The target is salivary cystatin-L from Ixodes scapularis: TGVFGGYSERANHQANPEFLNLAHYATSTWSAQQPGKTHFDTVAEVVKVETQVVAGTNYRLTLKVAESTCELTSTYNKDTCLPKADAAHRTCTTVVFENLQGDKSVSPFECEAA

The starting antibody Fv, numbered sequentially along its heavy chain (HC) and light chain (LC), is: VH: EVQLVQSGAEVKKPGESLKISCKGSGYRFANYFIGWVRQMPGKGLEWMGIIFPKFGDTRYSPSFQGQVTISADKSISTAYLQWSSLKASDTAMYYCARTMLITRKNVWIDYWGQGTLVTVSS VL: QSVLTQPPSVSGAPGQRVTISCTGSSSNIGGGASVHWYQQLPGTAPKLLIYGNNKRASGVPDRFSGSKSGTSASLAITGLQSEDEADYYCQSLDLSTDRLVFGGGTKLTVL

Structure prediction before any mutation:
């Protein structure tokens, strides 16, 4: 796969806890900003991680997400904010950009219809 | 201030191994590509290959694939160029090169190390 | 032979203008890859001079300029000074192999 300017899939992404942390950051952050939400969404599975290095790093994440048990009035915690028992799971794609200074921004989630 | 500081000159015999280093400072080392460039005595610049330290991804010029190993230890902000068995034809100046990428088609070197002279002779 | 072709040498008198060409192909410059220029003073490491075809690196005087057209690029130096005596290299990306490629270098002599 190309090193310059293209996305590269991260083999064995599940062995890198930084990708899981990033997925939870993106999901909790984006869901908390959506109109009408009362609970954070959470990550049920990190399906795929792709990276692109462009004066910083784009992380293209393919995730299974679900509404969590944690209300937006609480502090998100990936270990306790579990999927609600009857929550529908959706496969979504997002991009998180980490600039050269380490600041992160989360793009809109694009999800499959339920 | 961004600096790339390379290890000192080496005098080696054919068949010996060698690992030279390039330490980056003044920036977030893991976030930038580090390349290696060879300059044989009296000759031009030759791109050898590159590493992205955060993920360890490497790419080699075809002329150098299998001839050298490029690696990095991001915990000490250092990139390496390594030979398992030197040849006299490896005698050259070797530069490390912080490499910038804006788009796939816009890739350049913004900072160079001072160079490491490697002399291989019997 | 280098992928990018530069004249082996150029010369000029102090105060004059010189240009250094860099000719590639459709697999690099002609395919849209940017051209960058490095100056290597005698006995020193190269340093960035021009990037992104025409942008000067920090601290580079405006008498240095770059341009790109078709499959070729050019570095221009006006107001030539004795300290400009150096080797100059162009660099681009080979789009077919995703590798950096250099020109063969041009020795500038100031007469």
């Amino acid at each position: 796969t190309g090193v310059f300017g293209g996305y590269s899939e991260r083999a064995n992404h599940q062995a890198n806890p930084e990708f899981l942390n990033l997925a939870h950051y993106a999901t909790s952050t984006w869901s908390a900003q959506q109109p009408g939400k009362t609970h954070f969404d959470t990550v049920a599975e990190v399906v795929k991680v792709e990276t692109q290095v462009v004066a910083g790093t784009n992380y293209r994440l393919t995730l299974k997400v679900a509404e969590s048990t944690c209300e937006l009035t609480s502090t998100y915690n990936k270990d306790t904010c579990l999927p609600k028992a009857d929550a529908a799971h959706r496969t979504c794609t997002t991009v998180v950009f980490e600039n050269l200074q380490g600041d992160k921004s989360v793009s809109p989630f694009e999800c499959e219809a339920a | 201030e961004v600096q790339l500081v390379q290890s000192g000159a080496e005098v080696k015999k054919p068949g010996e191994s060698l690992k030279i280093s390039c330490k980056g400072s003044g920036y977030r080392f893991a976030n930038y590509f580090i390349g290696w460039v060879r300059q044989m005595p009296g000759k031009g610049l030759e791109w050898m290959g590159i590493i992205f330290p955060k993920f360890g991804d490497t790419r080699y010029s075809p002329s150098f694939q299998g001839q050298v190993t490029i690696s990095a230890d991001k915990s000490i902000s250092t990139a390496y160029l390594q030979w398992s068995s030197l040849k006299a034809s490896d005698t050259a100046m070797y530069y490390c090169a912080r490499t910038m990428l804006i788009t796939r088609k816009n890739v350049w070197i913004d900072y160079w190390g001072q160079g490491t002279l490697v002399t291989v002779s019997s | 032979q280098s992928v990018l072709t530069q004249p082996p040498s150029v010369s000029g008198a102090p105060g004059q203008r010189v240009t250094i060409s860099c000719t590639g192909s459709s697999s690099n410059i002609g395919g849209g890859a940017s051209v960058h220029w490095y100056q290597q003073l005698p006995g020193t490491a190269p340093k960035l001079l021009i990037y992104g075809n025409n942008k000067r690196a920090s601290g580079v005087p405006d008498r240095f300029s770059g341009s790109k057209s078709g499959t070729s690029a050019s570095l221009a130096i006006t107001g030539l000074q004795s300290e400009d005596e150096a080797d100059y290299y162009c660099q681009s990306l080979d789009l077919s192999t995703d590798r950096l490629v250099f020109g063969g270098g041009t020795k500038l002599t100031v007469l």

All structures and binding effects described here are predicted by computation, and none is measured.

## Round 1: HC 50 and 101

How do HC Ile50Glu and Leu101Trp alter the way the binder recognises the target? Predicted recognition worsens greatly, so the starting design remains the parent, the best design so far.

In the parent, both residues pack against target Phe4. HC Leu101 also touches target Gly5 and Val54, and forms a backbone-to-backbone hydrogen bond with target Ala55. The variant has no reliably modelled placement. A charge beside Phe4 or crowding by tryptophan could be responsible.

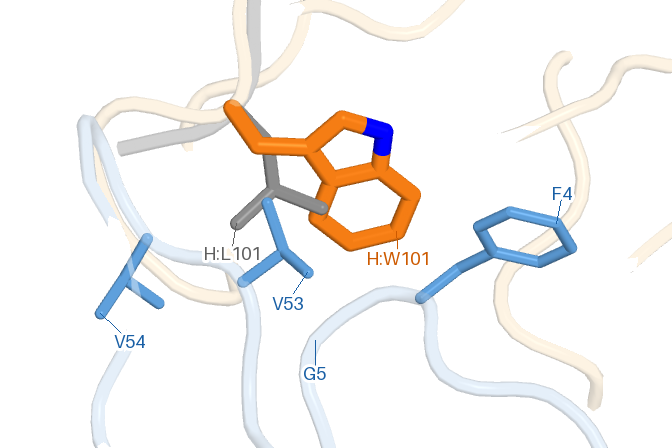
HC Leu101Trp, with the old side chain gray, the new one orange, and target Phe4, Gly5, Val53 and Val54 blue. Dashes in these pictures mark polar contacts in a single prediction; the discussion ignores those that don't recur across predictions.

## Round 2: HC 102 and 104, LC 99

Does binding get worse or better with HC Ile102Ala, HC Arg104Asn and LC Arg99Glu? Neither, by prediction, and the parent stays.

HC 102 gives up faint contact with target Val54 and Ala55, while HC 104 goes from packing against target Gly5 to brushing it and Phe4. LC 99 has no stable contact either way, though LC Asp98 gains packing against target Gly2 and Phe4. The replaced side chains seem to contribute little.

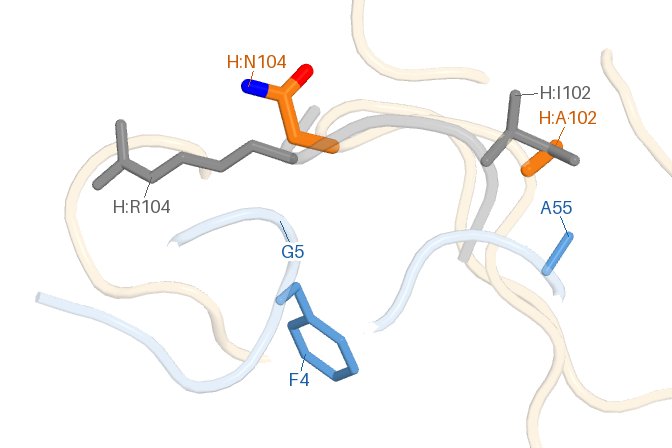
HC Arg104Asn and Ile102Ala, with target Phe4, Gly5 and Ala55.

## Round 3: HC 101 and 106

Do HC Leu101Ala and Asn106Ser compromise binding relative to the parent? No, they bring a slight predicted improvement, and both are carried forward.

Alanine lets go of target Gly5 and Val54 but keeps the Phe4 contact and the Ala55 backbone bond, which needs no long side chain. HC 106 has no stable contact before or after. LC Asp98 gains packing against target Gly2 and hydrogen bonds to the backbone of Val3 and Phe4, so perhaps the target's N-terminus settles more comfortably.

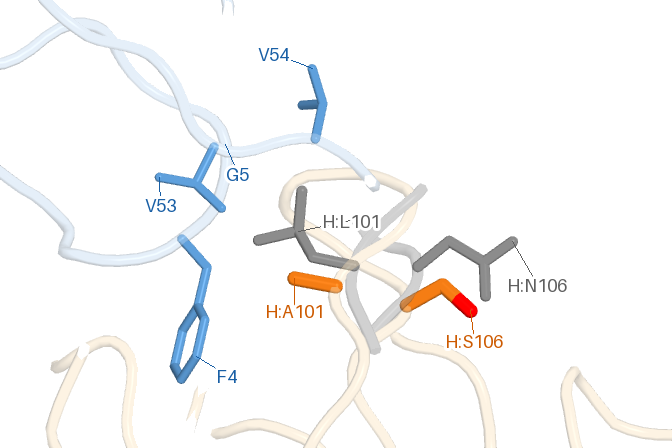
HC Leu101Ala and Asn106Ser, with target Phe4, Gly5, Val53 and Val54.

## Round 4: HC 99 and 102, LC 98

What do HC Thr99Ile, HC Ile102Pro and LC Asp98Glu do to recognition? It is predicted to stay about the same, and none is kept.

HC Ile99 now grazes target Phe4, and proline skims target Val54 and Ala55 as isoleucine does. LC Glu98, still a carboxylate, preserves aspartate's contacts and adds packing against target Val3. HC Met100 reaches target Leu100, but HC Arg59 loses its hydrogen bond to target Thr1. These small shifts may cancel.

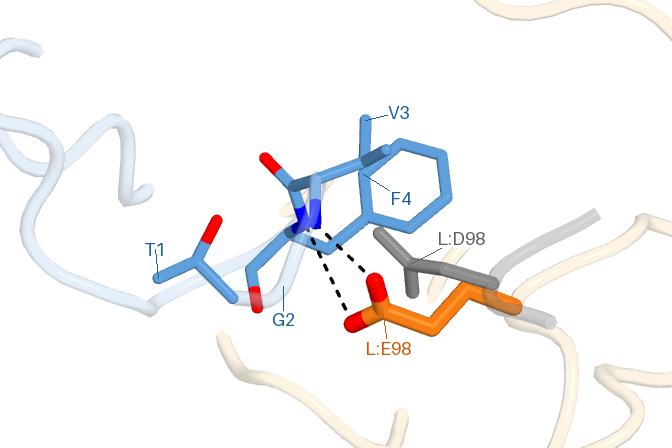
LC Asp98Glu, with target Thr1, Gly2, Val3 and Phe4.

## Round 5: HC 104

Can you tell whether binding gets worse or better with HC Arg104Gly? Most likely neither: the prediction hardly moves, and the parent stands.

Arginine rests against target Gly5, whereas glycine only grazes Phe4 and Gly5. Since the whole side chain can go at little cost, neither its charge nor its packing appears important here.

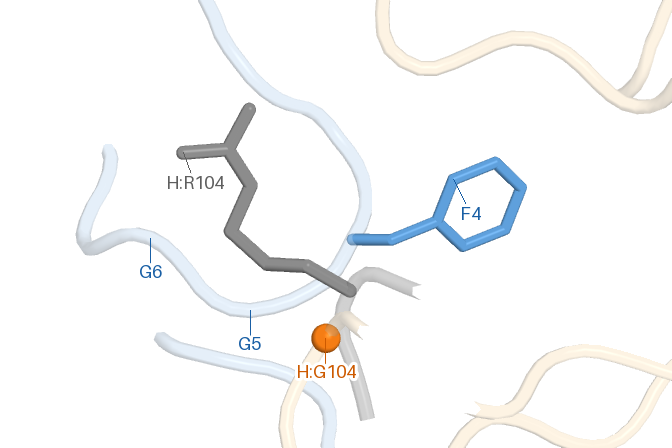
HC Arg104Gly, with target Phe4, Gly5 and Gly6.

## Round 6: HC 28, 102 and 103

Is binding compromised by HC Arg28Tyr, Ile102Ala and Thr103Ser? No, it is predicted to improve, and all three enter the parent.

Tyrosine lies against target Gln101 and Gly102 just as arginine does, though a flat ring may fit this loop better than a flexible charged chain. HC 102 loses its faint touch on target Ala55, and both HC Ala102 and Ser103 merely brush target Val54. LC Asp98 actually loses its hydrogen bonds to the target backbone. The contacts alone don't explain the gain.

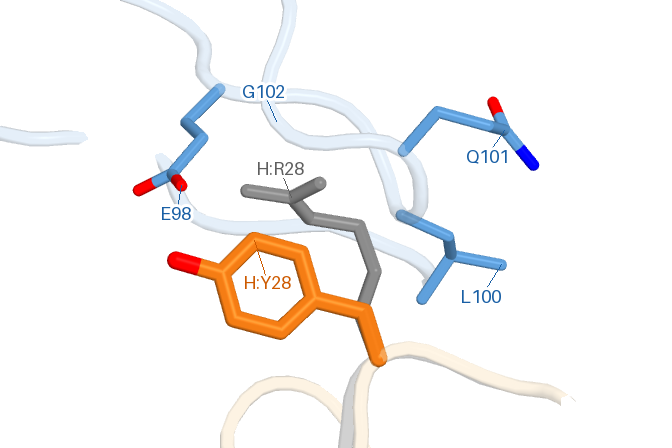
HC Arg28Tyr, with target Glu98, Leu100, Gln101 and Gly102.

## Round 7: HC 28, 57 and 101

How does recognition respond to HC Tyr28Leu, Asp57Gln and Ala101Tyr? It worsens sharply in the prediction, and the changes are dropped.

No dependable complex emerges, so we can only reason from the parent. The changes remove the ring lying against target Gln101 and Gly102, neutralise the salt-bridge partner of target Arg10, and add bulk where the binder's backbone meets target Ala55. Any of these could hurt.

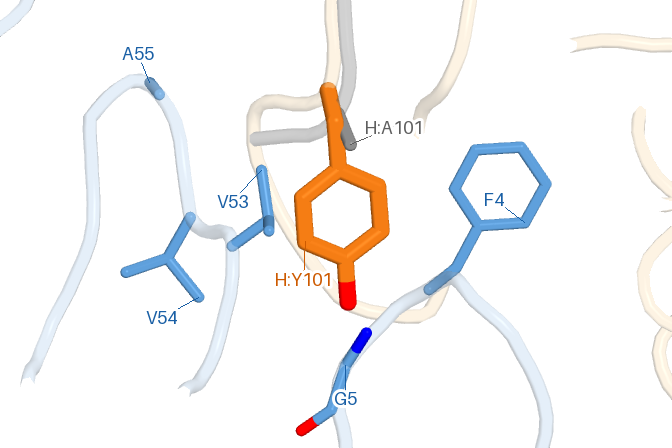
HC Ala101Tyr, with target Phe4, Gly5, Val53, Val54 and Ala55.

## Round 8: HC 31

Would you expect worse or better binding with HC Asn31Leu? Better, according to the prediction, and leucine is carried forward.

Asparagine hydrogen-bonds to the backbone of target Leu100, whereas leucine packs against Leu100 and Glu98. Elsewhere, HC Lys54 gains a salt bridge to target Glu18, and HC Ala101 regains target Phe4. This lone change earns the credit. Covering a hydrophobic side chain is plausibly worth more than a hydrogen bond that water could equally supply.

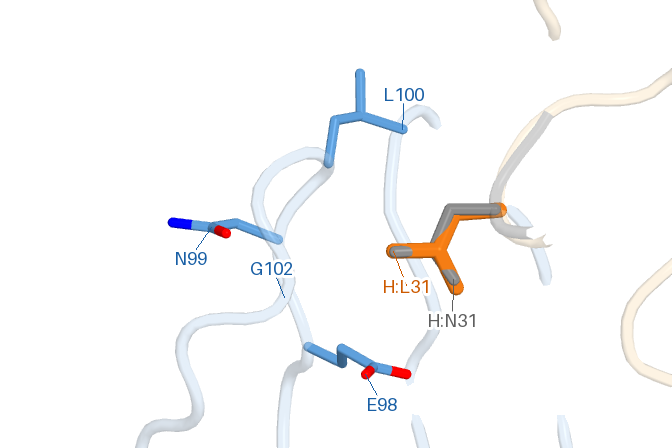
HC Asn31Leu, with target Glu98, Asn99, Leu100 and Gly102.

## Round 9: HC 55 and 59

Do HC Phe55Asn and Arg59Val compromise binding? Yes, predicted binding suffers badly, and the parent stays.

HC Phe55 nestles among target Arg10, Phe19, Thr51, Thr57 and Tyr59, of which asparagine retains only Arg10. HC 59 touches target Val3 as either residue. The HC Lys54 bridge to target Glu18 and the HC Ala101 contact with target Phe4 also go. Losing the ring looks the likelier cause, although the changes are not separated.

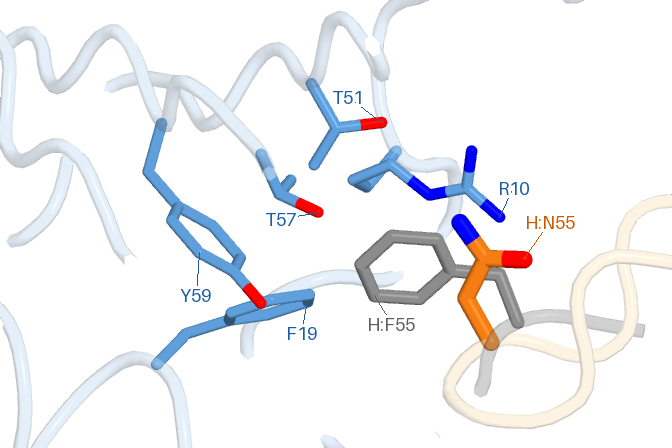
HC Phe55Asn, with target Arg10, Phe19, Thr51, Thr57 and Tyr59.

## Round 10: HC 28 and 101

How do HC Tyr28Arg and Ala101Ile alter recognition? Modelled recognition becomes far worse, and neither is kept.

Arginine trades tyrosine's packing against target Gln101 and Gly102 for a hydrogen bond to the target Leu100 backbone. Isoleucine keeps alanine's contacts and adds target Val54. Meanwhile HC Leu31 comes away from target Glu98 and Leu100, and HC Phe33 from target Val3. That suggests a disturbed first HC binding loop, without clearing isoleucine.

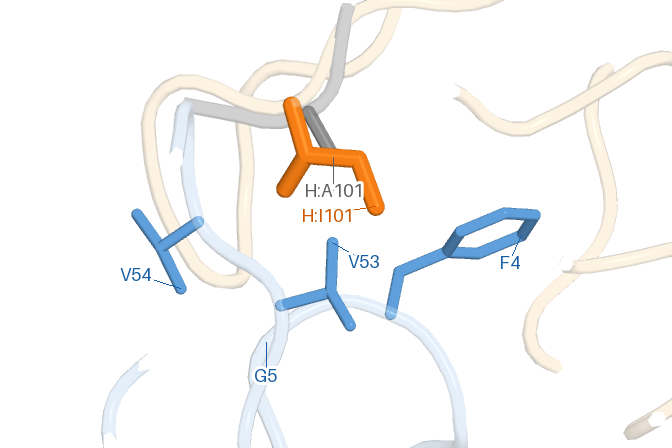
HC Ala101Ile, with target Phe4, Gly5, Val53 and Val54.

## Round 11: HC 28, 31 and 101

Is binding worse or better with HC Tyr28Arg, Leu31Asn and Ala101Ser? Worse, the prediction says, so the parent is unchanged.

Each new residue hydrogen-bonds to the target backbone: arginine at Gln101, asparagine at Leu100 and serine at Val53. But these positions surrender their packing against target Gly102, Glu98, Leu100 and Phe4, and HC Lys54 loses target Glu18 and Tyr59. The added polar bonds apparently fail to repay those losses.

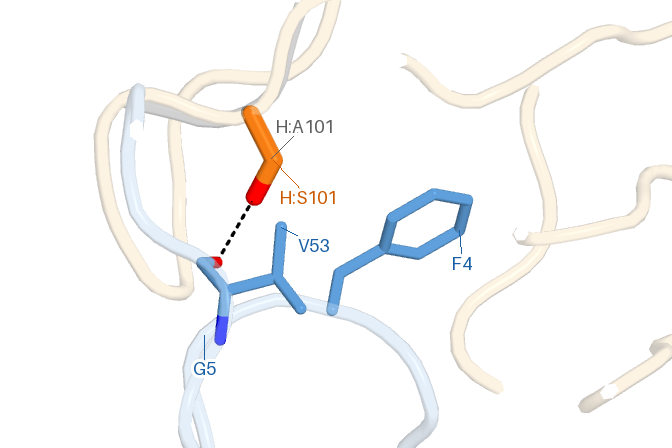
HC Ala101Ser, with target Phe4, Gly5 and Val53.

## Round 12: HC 32 and 54

Do HC Tyr32Phe and Lys54Asn compromise binding relative to the parent? Yes, it is predicted to weaken, and both are set aside.

HC 32 packs against target Leu100 with or without its hydroxyl. HC Asn54 keeps the hydrogen bond to target Tyr59 but, being neutral, cannot keep lysine's salt bridges to target Glu18 and Glu98. The missing charge is the more probable explanation.

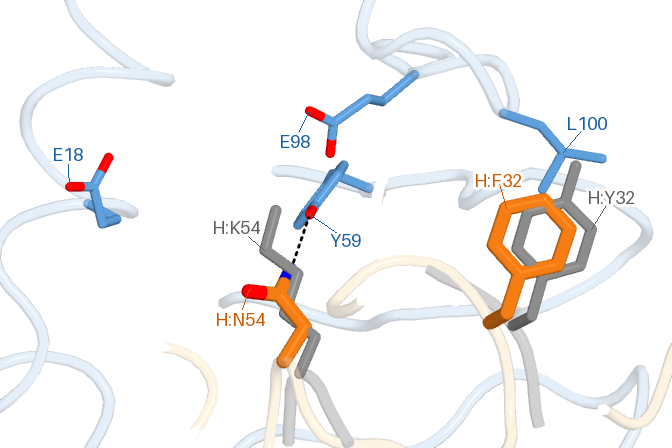
HC Lys54Asn and Tyr32Phe, with target Glu18, Tyr59, Glu98 and Leu100.

## Round 13: HC 101 and 105, LC 55

What happens to recognition with HC Ala101Val, HC Lys105Gly and LC Lys55Asn? It improves slightly in the prediction, and this becomes the parent.

Valine keeps alanine's packing against target Phe4 and its backbone bond to Ala55. Neither lysine has a stable target contact, nor does either replacement. HC Arg59 shifts from target Val3 to the Gly2 backbone, HC Arg104 picks up Val3 as HC Phe33 releases it, and HC Phe55 loses target Thr57. This reshuffling reveals no clear cause for the small gain.

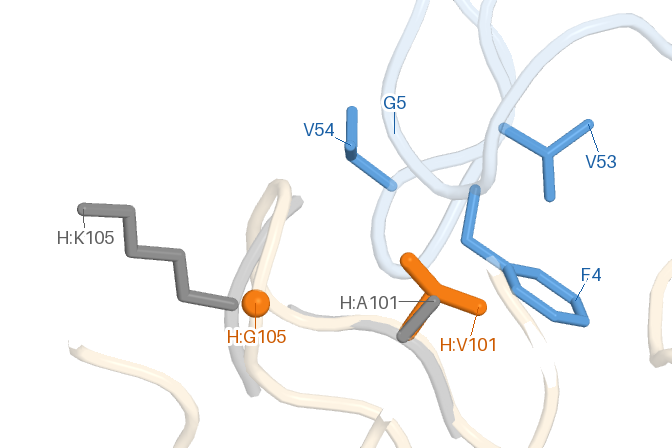
HC Ala101Val and Lys105Gly, with target Phe4, Gly5, Val53 and Val54.

## Round 14: HC 31, 101 and 102

Can you say whether HC Leu31Asn, Val101Leu and Ala102Ile make binding worse or better? Much worse, as computed, and the parent stays.

Asparagine still touches target Leu100 and bonds to its backbone, but leaves target Glu98. HC Lys54 again loses target Glu18 and Tyr59, and HC Tyr28 loses target Gly102. HC Leu101 adds target Val54, and HC Ile102 brushes target Ala55, without making up the difference. Round 8 points to HC 31 as part of the cause, though the larger side chains may contribute.

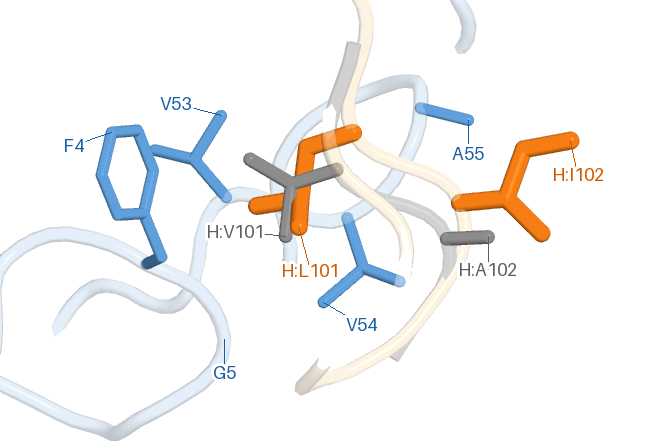
HC Val101Leu and Ala102Ile, with target Phe4, Gly5, Val53, Val54 and Ala55.

## Round 15: HC 28

Does HC Tyr28Arg on its own compromise binding? Yes, the predicted loss is large, and tyrosine is retained.

Arginine packs against target Gln101 and hydrogen-bonds to its backbone, but leaves Gly102 uncovered. HC Leu31 also loses target Glu98, and HC Phe55 loses target Arg10. The rigid ring may therefore help seat the wider interface. This isolated change suggests that HC 28 accounts for much of rounds 6 and 10.

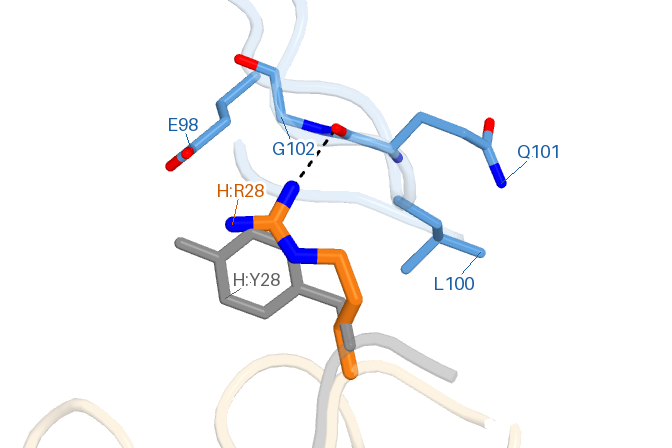
HC Tyr28Arg, with target Glu98, Leu100, Gln101 and Gly102.

## Round 16: HC 50

How does HC Ile50Trp alter the way the binder recognises the target? Predicted recognition worsens, and isoleucine stays.

Tryptophan keeps target Phe4 and reaches Gly2, while HC Asp57 gains hydrogen bonds to the backbone of target Thr1 and Gly2. Yet HC Arg59 loses its bond to Gly2, and HC Arg104 and LC Asp98 lose target Val3. The large ring probably pushes the target's N-terminus into a less favorable position, despite the new contacts.

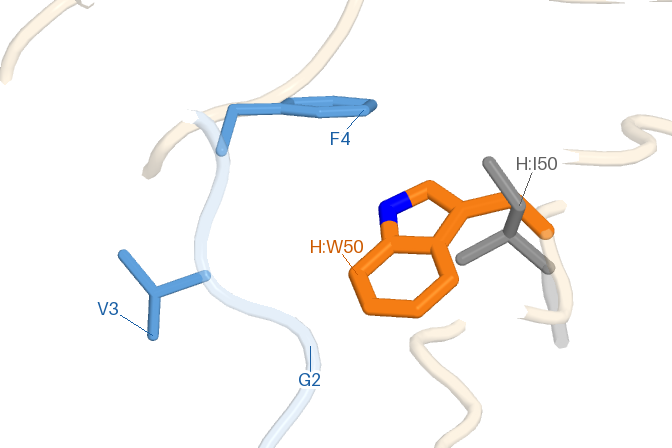
HC Ile50Trp, with target Gly2, Val3 and Phe4.

## Round 17: HC 55, LC 98

Does binding get worse or better with HC Phe55Val and LC Asp98Ile? Far worse, by prediction, and neither is adopted.

The variant cannot be placed on the target with any certainty. Valine is presumably too short to span target Arg10, Phe19, Thr51 and Tyr59 as phenylalanine does. Isoleucine's side chain cannot reproduce aspartate's hydrogen bond to the target Phe4 backbone. Either loss may matter.

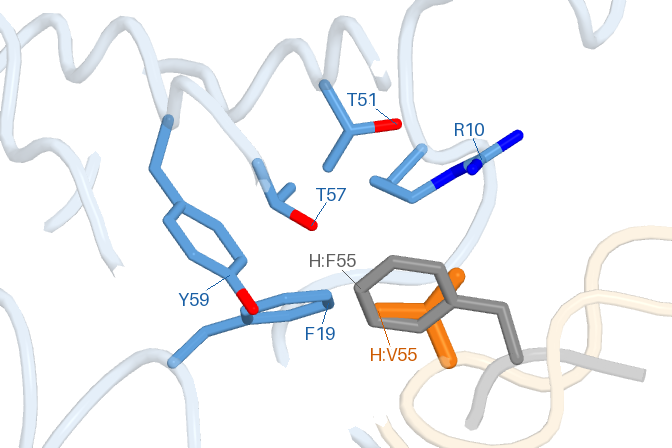
HC Phe55Val, with target Arg10, Phe19, Thr51, Thr57 and Tyr59.

## The resulting design

The best design overall comes from round 13: VH: EVQLVQSGAEVKKPGESLKISCKGSGYYFALYFIGWVRQMPGKGLEWMGIIFPKFGDTRYSPSFQGQVTISADKSISTAYLQWSSLKASDTAMYYCARTMVASRGSVWIDYWGQGTLVTVSS VL: QSVLTQPPSVSGAPGQRVTISCTGSSSNIGGGASVHWYQQLPGTAPKLLIYGNNNRASGVPDRFSGSKSGTSASLAITGLQSEDEADYYCQSLDLSTDRLVFGGGTKLTVL

It carries HC Arg28Tyr, Asn31Leu, Leu101Val, Ile102Ala, Thr103Ser, Lys105Gly and Asn106Ser, along with LC Lys55Asn. Its predicted binding is far better than that of the starting design, and its interface is modelled with confidence.

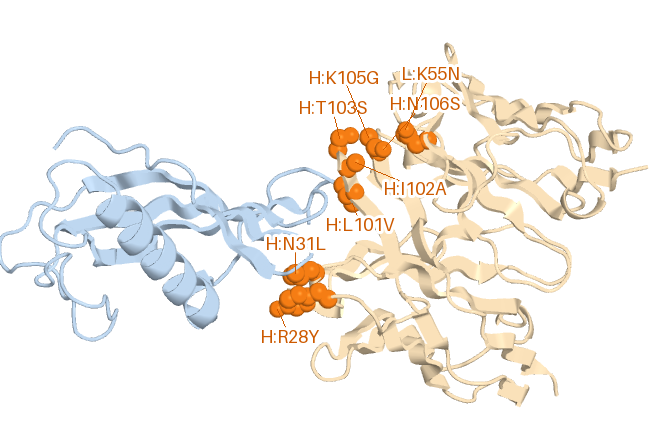
The whole final complex, with the target pale blue, the binder pale orange and side chains that differ from the start as orange spheres.

So what does this target want from a binder? Along the target stretch from Glu98 to Gly102, the predictions favor close packing by tyrosine at HC 28 and leucine at HC 31. Single changes support both choices.

They also favor an aromatic ring at HC 55, against target Phe19 and Tyr59, and a positive charge at HC 54, between target Glu18 and Glu98. Beside them, HC Asp57 pairs with target Arg10. At HC 101, a compact nonpolar residue, alanine or valine, appears to suit the backbone bond to target Ala55. These preferences are less certain because they come from combined changes.

Target Phe4 sits among hydrophobic side chains from HC Phe33, Ile50, Val101 and Val107 and LC Leu93 and Leu100, with LC Asp98 holding its backbone. HC 102 and 104 seem comparatively tolerant. The predictions argue against large rings at HC 50 or 101, against shrinking HC 55 or neutralising HC 54, and against trading the packing at HC 28 and 31 for hydrogen bonds.